# Side-chain replacements in a minibinder against an Actinomycetes response regulator

The target was a response regulator from Actinomycetes.

Target sequence: MLTVSVVDDDQMLLDGIRAWLATVADVTLRRTARTVDELLDGDVRADDVVILDLLLADHSDPVDNVRRLVAAGSRVLVISVVASAEQGRRVVRAGAAGYLTKDHDLGALLDTVREVAAYGEVHSPSWRSPGWPTAARTDRCSRRRNARSCWRTPRG

Starting minibinder sequence: QEERKFRDRALRVLRLAARRFRAFLRRIAENPDEMDREELREKIDKKLRKFLFVMALIFKAARR

Predicted complex (target, then binder):
């Protein structure tokens, strides 16, 4: 049983998500909130995934919103009605488990929620536009075979 | 039976969504100078996209 909370300022969307998730047996909608502050007044660690709308009516910074929820112990899936590779990179670098656009393929949204709950990040590209970041760890400057290239010693 | 239950939920969600969208448009009409034309267009577009997202949620539930 997965527990999900949603942050979105649009009550129409919150009502729709509530009705939709009521038909999904393995997912429980725990809370809806209109702002991140409102959600943080409760215990976000009770949620396996928090679905966060990118642009909220309180004009809060999307990056700060993600950082605050992650710092409180939440796995954050950011969704947006407008695709932006730049905003996607920003929120993933801030610790979001994924960034998806709101489109008509809602099967991918539910599968993405399950992936985040199971693995902590999105591995499937089905909800991402080509070229969008997959996770904060997608940079290849790692301690593997590329470490020497990234360091470029003074001798080289 | 399942179709009847879905139809009832879908109609309730649609009625509520339509009521909220109409109230949104009424507030704009009653405050015509609150936003410039570009801000107004963006706000209406965002609300419409969220309405369409709600429709998609309802259809996904029906296609189980």
């Amino acid at each position: 049983m997965l527990t999900v909370s949603v942050v979105d300022d649009d009550q129409m969307l919150l009502d729709g998500i509530r009705a939709w998730l009521a038909t999904v047996a393995d997912v429980t909608l725990r809370r809806t909130a209109r702002t991140v502050d409102e959600l943080l007044d409760g215990d976000v660690r009770a949620d396996d995934v928090v679905i966060l709308d990118l642009l909220l009516a309180d004009h809060s910074d999307p990056v700060d919103n993600v950082r605050r929820l992650v710092a409180a112990g939440s796995r954050v899936l950011v969704i947006s009605v407008v695709a932006s590779a730049e905003q996607g990179r920003r929120v993933v670098r801030a610790g979001a488990a994924g960034y998806l656009t709101k489109d008509h393929d809602l099967g991918a949204l539910l599968d993405t929620v399950r992936e985040v709950a199971a693995y902590g990040e999105v591995h499937s590209p089905s909800w991402r536009s080509p070229g969008w970041p997959t996770a904060a760890r997608t940079d290849r400057c790692s301690r593997r075979r590329n470490a020497r290239s990234c360091w470029r010693t003074p001798r080289g | 039976q399942e179709e009847r239950k879905f139809r009832d939920r879908a109609l309730r969600v649609l009625r509520l969504a339509a009521r909220r969208f109409r109230a949104f448009l009424r507030r704009i009409a009653e405050n015509p100078d609150e936003m410039d034309r570009e801000e107004l267009r963006e706000k209406i577009d965002k609300k419409l996209r969220k309405f369409l997202f709600v429709m998609a949620l309802i259809f996904k539930a029906a296609r189980r």

All structures and effects on binding were predicted from modelled interfaces, and none was measured.

## Positions on the two binder helices

With R20M in its first helix, the binder was predicted to form the complex less readily. Neither this variant nor the starting design could be placed reliably on the target, so contacts could not explain the difference. The starting design remained the running best.

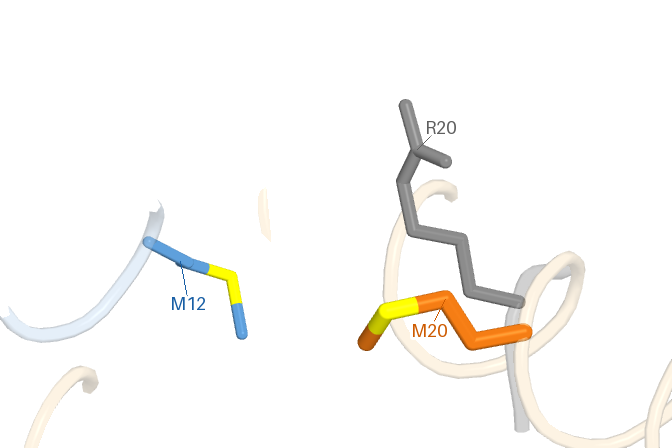
R20M near target Met12, with the earlier binder laid onto the new pose, the old side chain in gray, the new in orange and the target in blue. Throughout, dashed lines are the polar contacts of just the one model drawn; a bond that most other predictions lack is treated as absent in the text.

The outcome of K60D, in the second helix, was a large predicted gain in binding. The binder now adopted a defined pose, in which Asp60 hydrogen-bonded to target Trp20 and lay against target Trp20 and Leu106. A carboxylate can accept a hydrogen bond from the indole NH, whereas lysine cannot, which may explain the gain. K60D was carried forward.

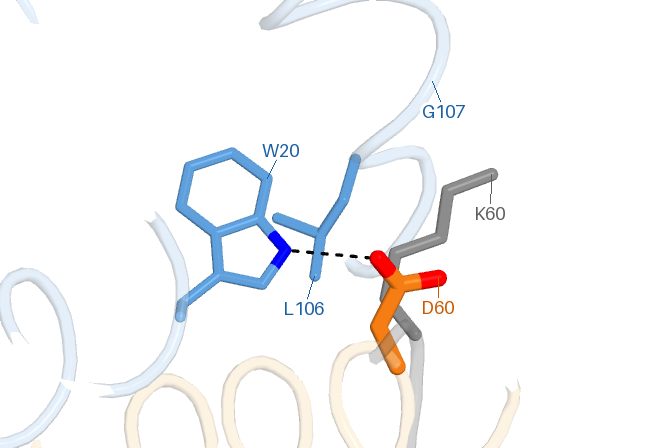
K60D with target Trp20, Leu106 and Gly107.

## The face of the second binder helix

The expected effect on affinity of A17G, A56G and L57Y together was strongly detrimental. In the running best, binder Ala17 in the first helix had met target Met12, Ala56 had met target His104, and Leu57 had rested against target Gly16, Ile17, Trp20 and Leu106. The variant had no reliable pose and was discarded. The glycines may have destabilized the helices, or tyrosine may have been too bulky.

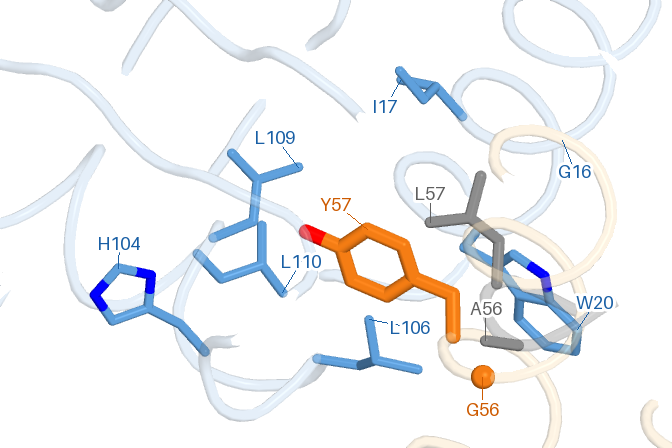
L57Y and A56G with target residues including Gly16, Ile17, Trp20, His104 and Leu106.

With K46L, K50Y and L57T, the complex was predicted to form far less readily. Binder Lys46 had hydrogen-bonded to the backbone of target Leu55, and Lys50 had formed salt bridges with target Asp8, Asp9 and Asp53. The pose became uncertain, but the loss of these lysines could not be separated from that of binder Leu57. None of the replacements was kept.

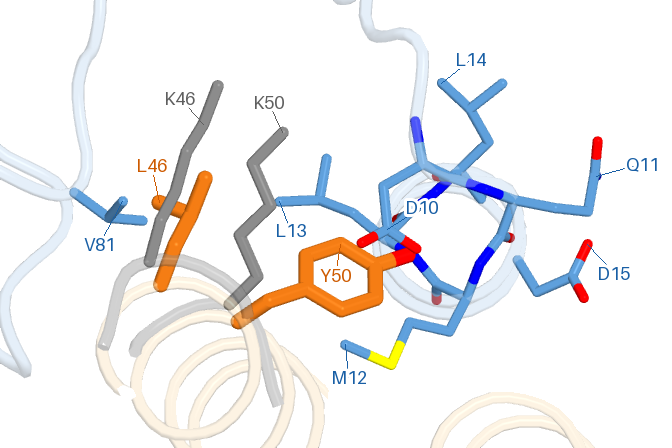
K50Y and K46L, laid onto the earlier pose, with target Asp10 through Asp15 and Val81.

I58L brought no real change in predicted binding and was not adopted. Binder Ile58 had only grazed target Gly16 and Ala19, and leucine grazed Ala19 alone, suggesting a peripheral position indifferent to the choice between these isomers.

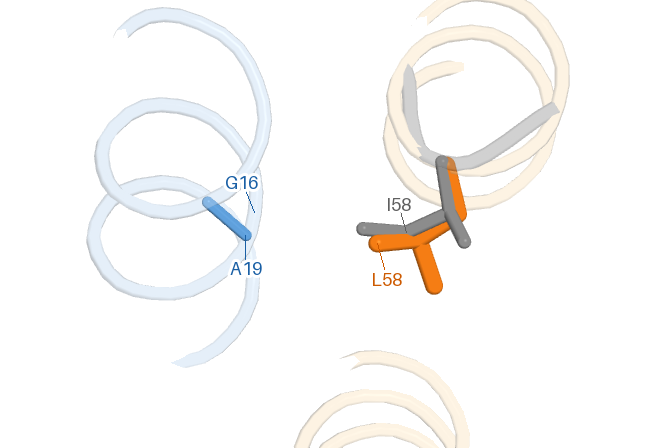
I58L with target Gly16 and Ala19.

No effect on affinity was expected from A56L. Binder Ala56 had contacted target His104, whereas leucine leaned on target Leu106. The larger side chain apparently traded contacts without net benefit, and Ala56 stayed.

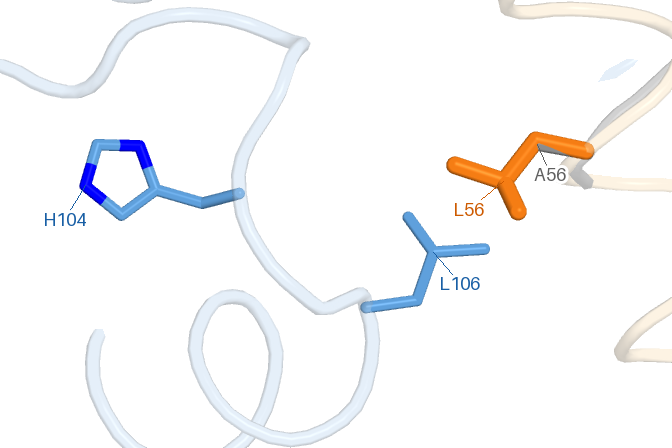
A56L with target His104 and Leu106.

With L57Q alone, the modelled complex formed far less readily, and the variant could not be positioned with confidence. Glutamine is close to leucine in size, but its amide was probably ill suited to the nonpolar patch of target Gly16, Ile17, Trp20 and Leu106. The polar replacements here may likewise have contributed to the earlier combined losses. Binder Leu57 was retained.

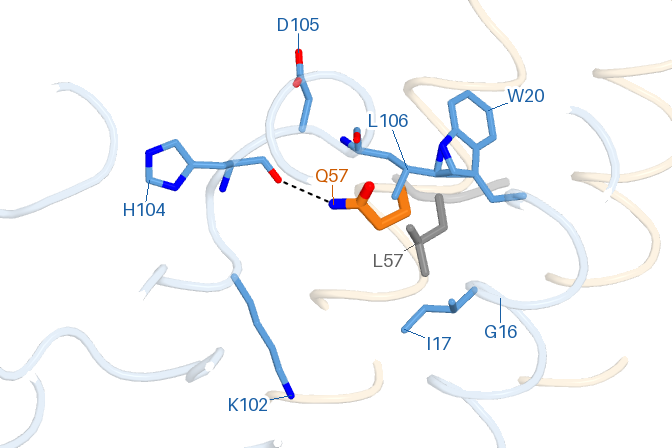
L57Q with target residues including Gly16, Ile17, Trp20 and Leu106.

The outcome of F53L was a computed gain in binding. Binder Phe53 had touched target Leu13, Lys102 and Leu106, whereas leucine kept only Leu13. Binder Arg20 also lost its salt bridge to target Asp15, and Asp60 its packing against target Trp20. These losses did not explain the improvement. The variant became the running best.

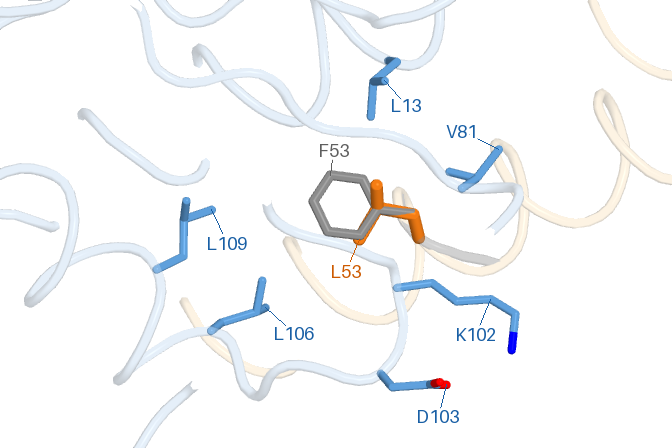
F53L with target residues including Leu13, Lys102 and Leu106.

## Charged positions along the binder helices

The predicted effect of R20M on affinity in this new background was detrimental. Both side chains lay against target Gln11 and Met12, and the salt bridge to target Asp15 was already absent, so the contacts offered no clear cause. Binder Arg20 stayed.

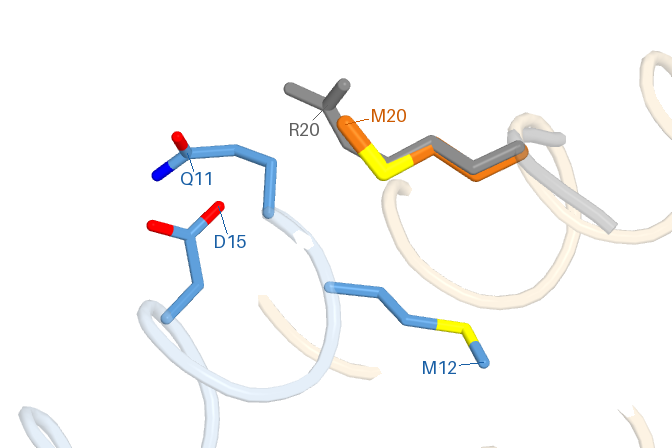
R20M with target Gln11, Met12 and Asp15.

With R9L in the first helix, the complex was expected to form less readily. Binder Arg9 had no persistent partner, while leucine reached target Ala19. The added contact left the loss unexplained, although removing a positive charge from an exposed site may have carried a cost. The replacement was dropped.

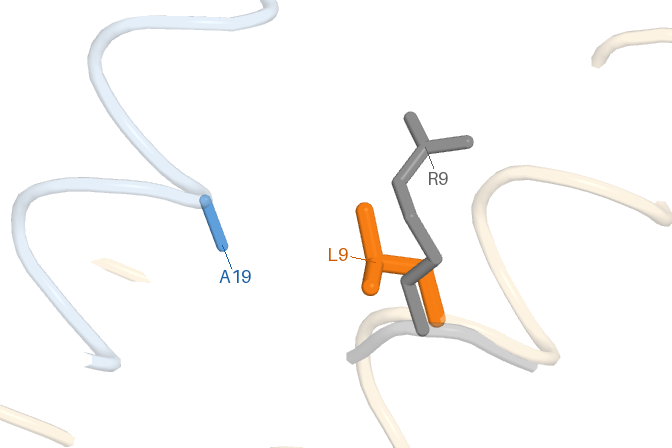
R9L with target Ala19.

R49A, in the second helix, produced no real change in computed binding. Alanine preserved the contact that arginine had made with Val81 in a target loop, suggesting that the long, charged side chain was dispensable. The running best was unchanged.

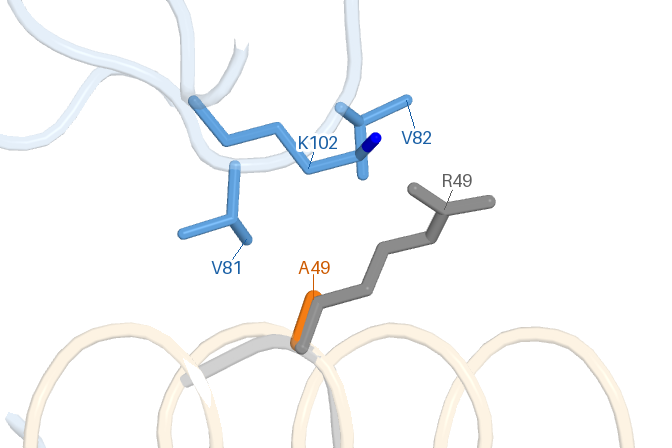
R49A with target Val81, Val82 and Lys102.

No effect on affinity was predicted for E42R, also in the second helix. Neither side chain engaged the target consistently, which probably explains why reversing the charge mattered so little. Binder Glu42 was kept.

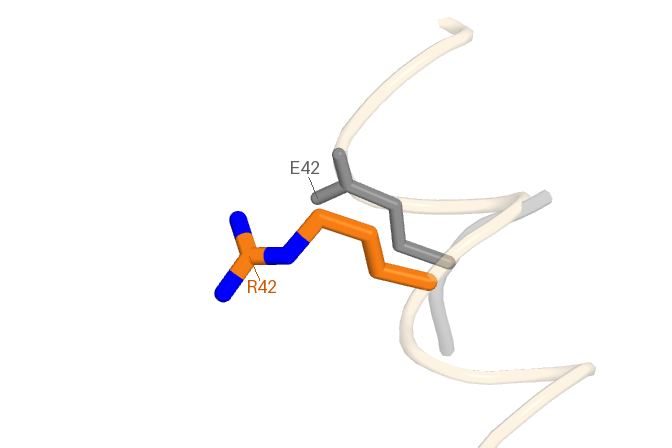
E42R, with no target residue near enough to be drawn.

## The target helix from Gln11 to Thr23

With F6N, L57M and A61M, the complex was predicted to form more readily. Binder Met57 occupied the same patch as leucine, and Met61 added target Ala19 to alanine's contacts with target Trp20 and Thr23. In the first helix, Asn6 only skimmed target Thr23, against which Phe6 had rested. Elsewhere, binder Arg9 gained contact with target Ala19 and Thr23, while target Asp15 regained its salt bridge to binder Arg20 and lost contact with binder Val13.

The flexible, nonpolar methionines may have fitted the target helix more closely, but no single replacement could be credited. All three entered the running best.

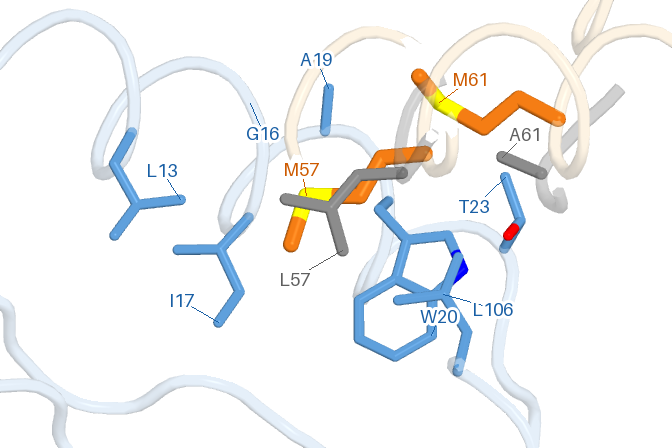
L57M and A61M with target residues including Gly16, Ile17, Ala19, Trp20, Thr23 and Leu106.

The outcome of F21E, K46F and M57V was a large predicted loss of binding, and no dependable pose remained. Binder Phe21 had only brushed target Met12, but glutamate introduced a charge near that nonpolar side chain. Phenylalanine could not reproduce the hydrogen bond from binder Lys46 to target Leu55, and the short, β-branched valine may have underfilled the patch beside target Trp20. Any of these could have been responsible, and the variant was discarded.

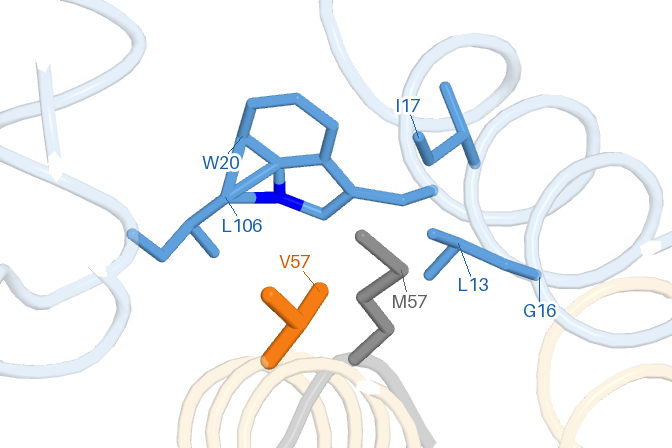
M57V with target Leu13, Gly16, Ile17, Trp20 and Leu106.

No effect on affinity was expected when R20M was made in the current running best. Methionine kept the contacts with target Gln11 and Met12 but gave up the salt bridge to target Asp15. Because the same replacement had been unfavorable when there was no such bridge to lose, the bridge alone could not account for the value of arginine. Binder Arg20 was retained.

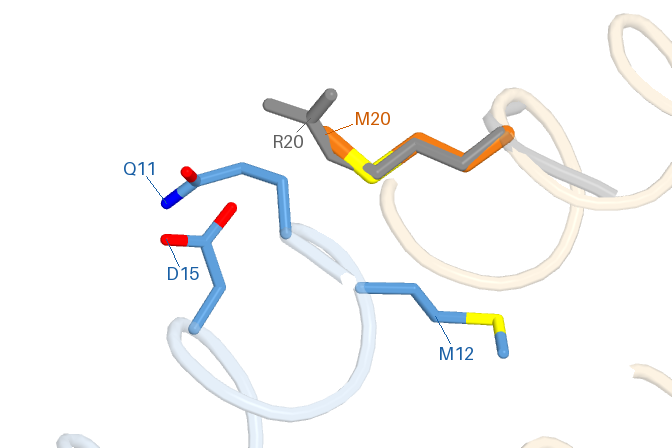
R20M beside target Gln11, Met12 and Asp15.

## Target Leu13 and the neighboring aspartates

With the reversion L53F, the complex was predicted to form about as readily. Phenylalanine again reached target Lys102 and Leu106 as well as Leu13, without evident benefit. The earlier advantage of leucine therefore seemed to depend on the surrounding binder sequence. Leu53 stayed in the running best.

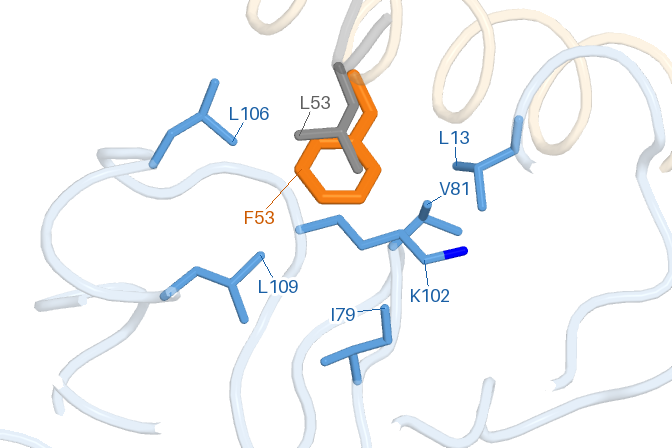
L53F with target residues including Leu13, Lys102 and Leu106.

K50S gave no real change in predicted binding and was not adopted. Binder Lys50 had formed salt bridges with target Asp8 and Asp53 and lain against target Asp10, Leu13 and Val81, whereas serine only hydrogen-bonded to Asp10. Meanwhile, binder Lys46 gained a salt bridge to target Asp9 and contact with Val81, although it also approached the like charge of target Lys102. This rearrangement may have compensated for the missing lysine.

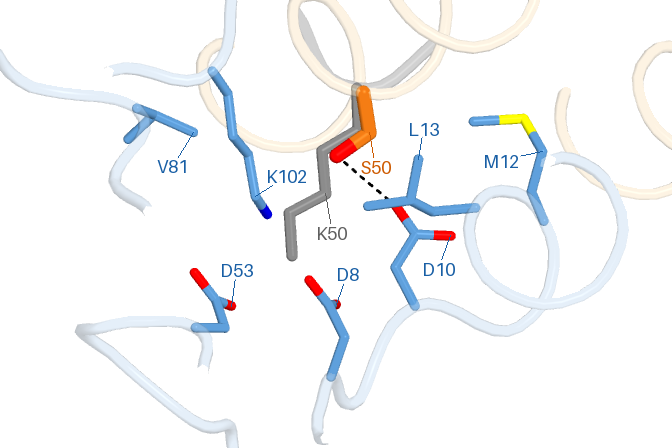
K50S with target residues including Asp8, Asp10, Leu13, Asp53 and Val81.

## The complete interface

The best design overall carried F6N, F53L, L57M, K60D and A61M. It had a confidently modelled interface and was predicted to bind far better than the starting design.

Final minibinder sequence: QEERKNRDRALRVLRLAARRFRAFLRRIAENPDEMDREELREKIDKKLRKFLLVMAMIFDMARR

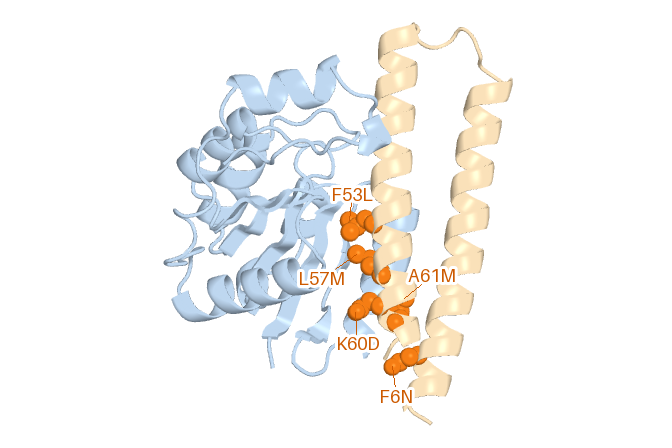
The final complex, with the target in pale blue, the binder in pale orange and side chains that differ from the start as orange spheres.

The predictions favored a binder whose second helix covered the nonpolar surface around target Trp20 and presented lysines to the target's aspartates. The clearest preferences were for aspartate at binder position 60, hydrogen-bonded to target Trp20, and for leucine or methionine at position 57. Binder Met61 extended this surface, though it was tested only in combination. Position 53 accepted leucine or phenylalanine against target Leu13, with leucine predicted to be equal or better.

Toward the acidic region, binder Lys46 bonded to the backbone of target Leu55, Lys47 paired with target Asp10, and Lys50 with target Asp8 and Asp53, although serine was tolerated at position 50 with the other lysines present. Binder Ala17, Phe51 and Val54 provided nonpolar cover for target Met12, but none was varied on its own. Arginine was the safer choice at binder positions 9 and 20, both facing the target helix, while the replacements tried at 42, 49, 56 and 58 made little difference.

The predictions disfavored lysine at binder position 60 and glutamine at 57, along with combinations that joined tyrosine, threonine or valine at 57 to helix glycines or the loss of interface lysines. They also gave no support to choosing a side chain merely because it touched more of the target.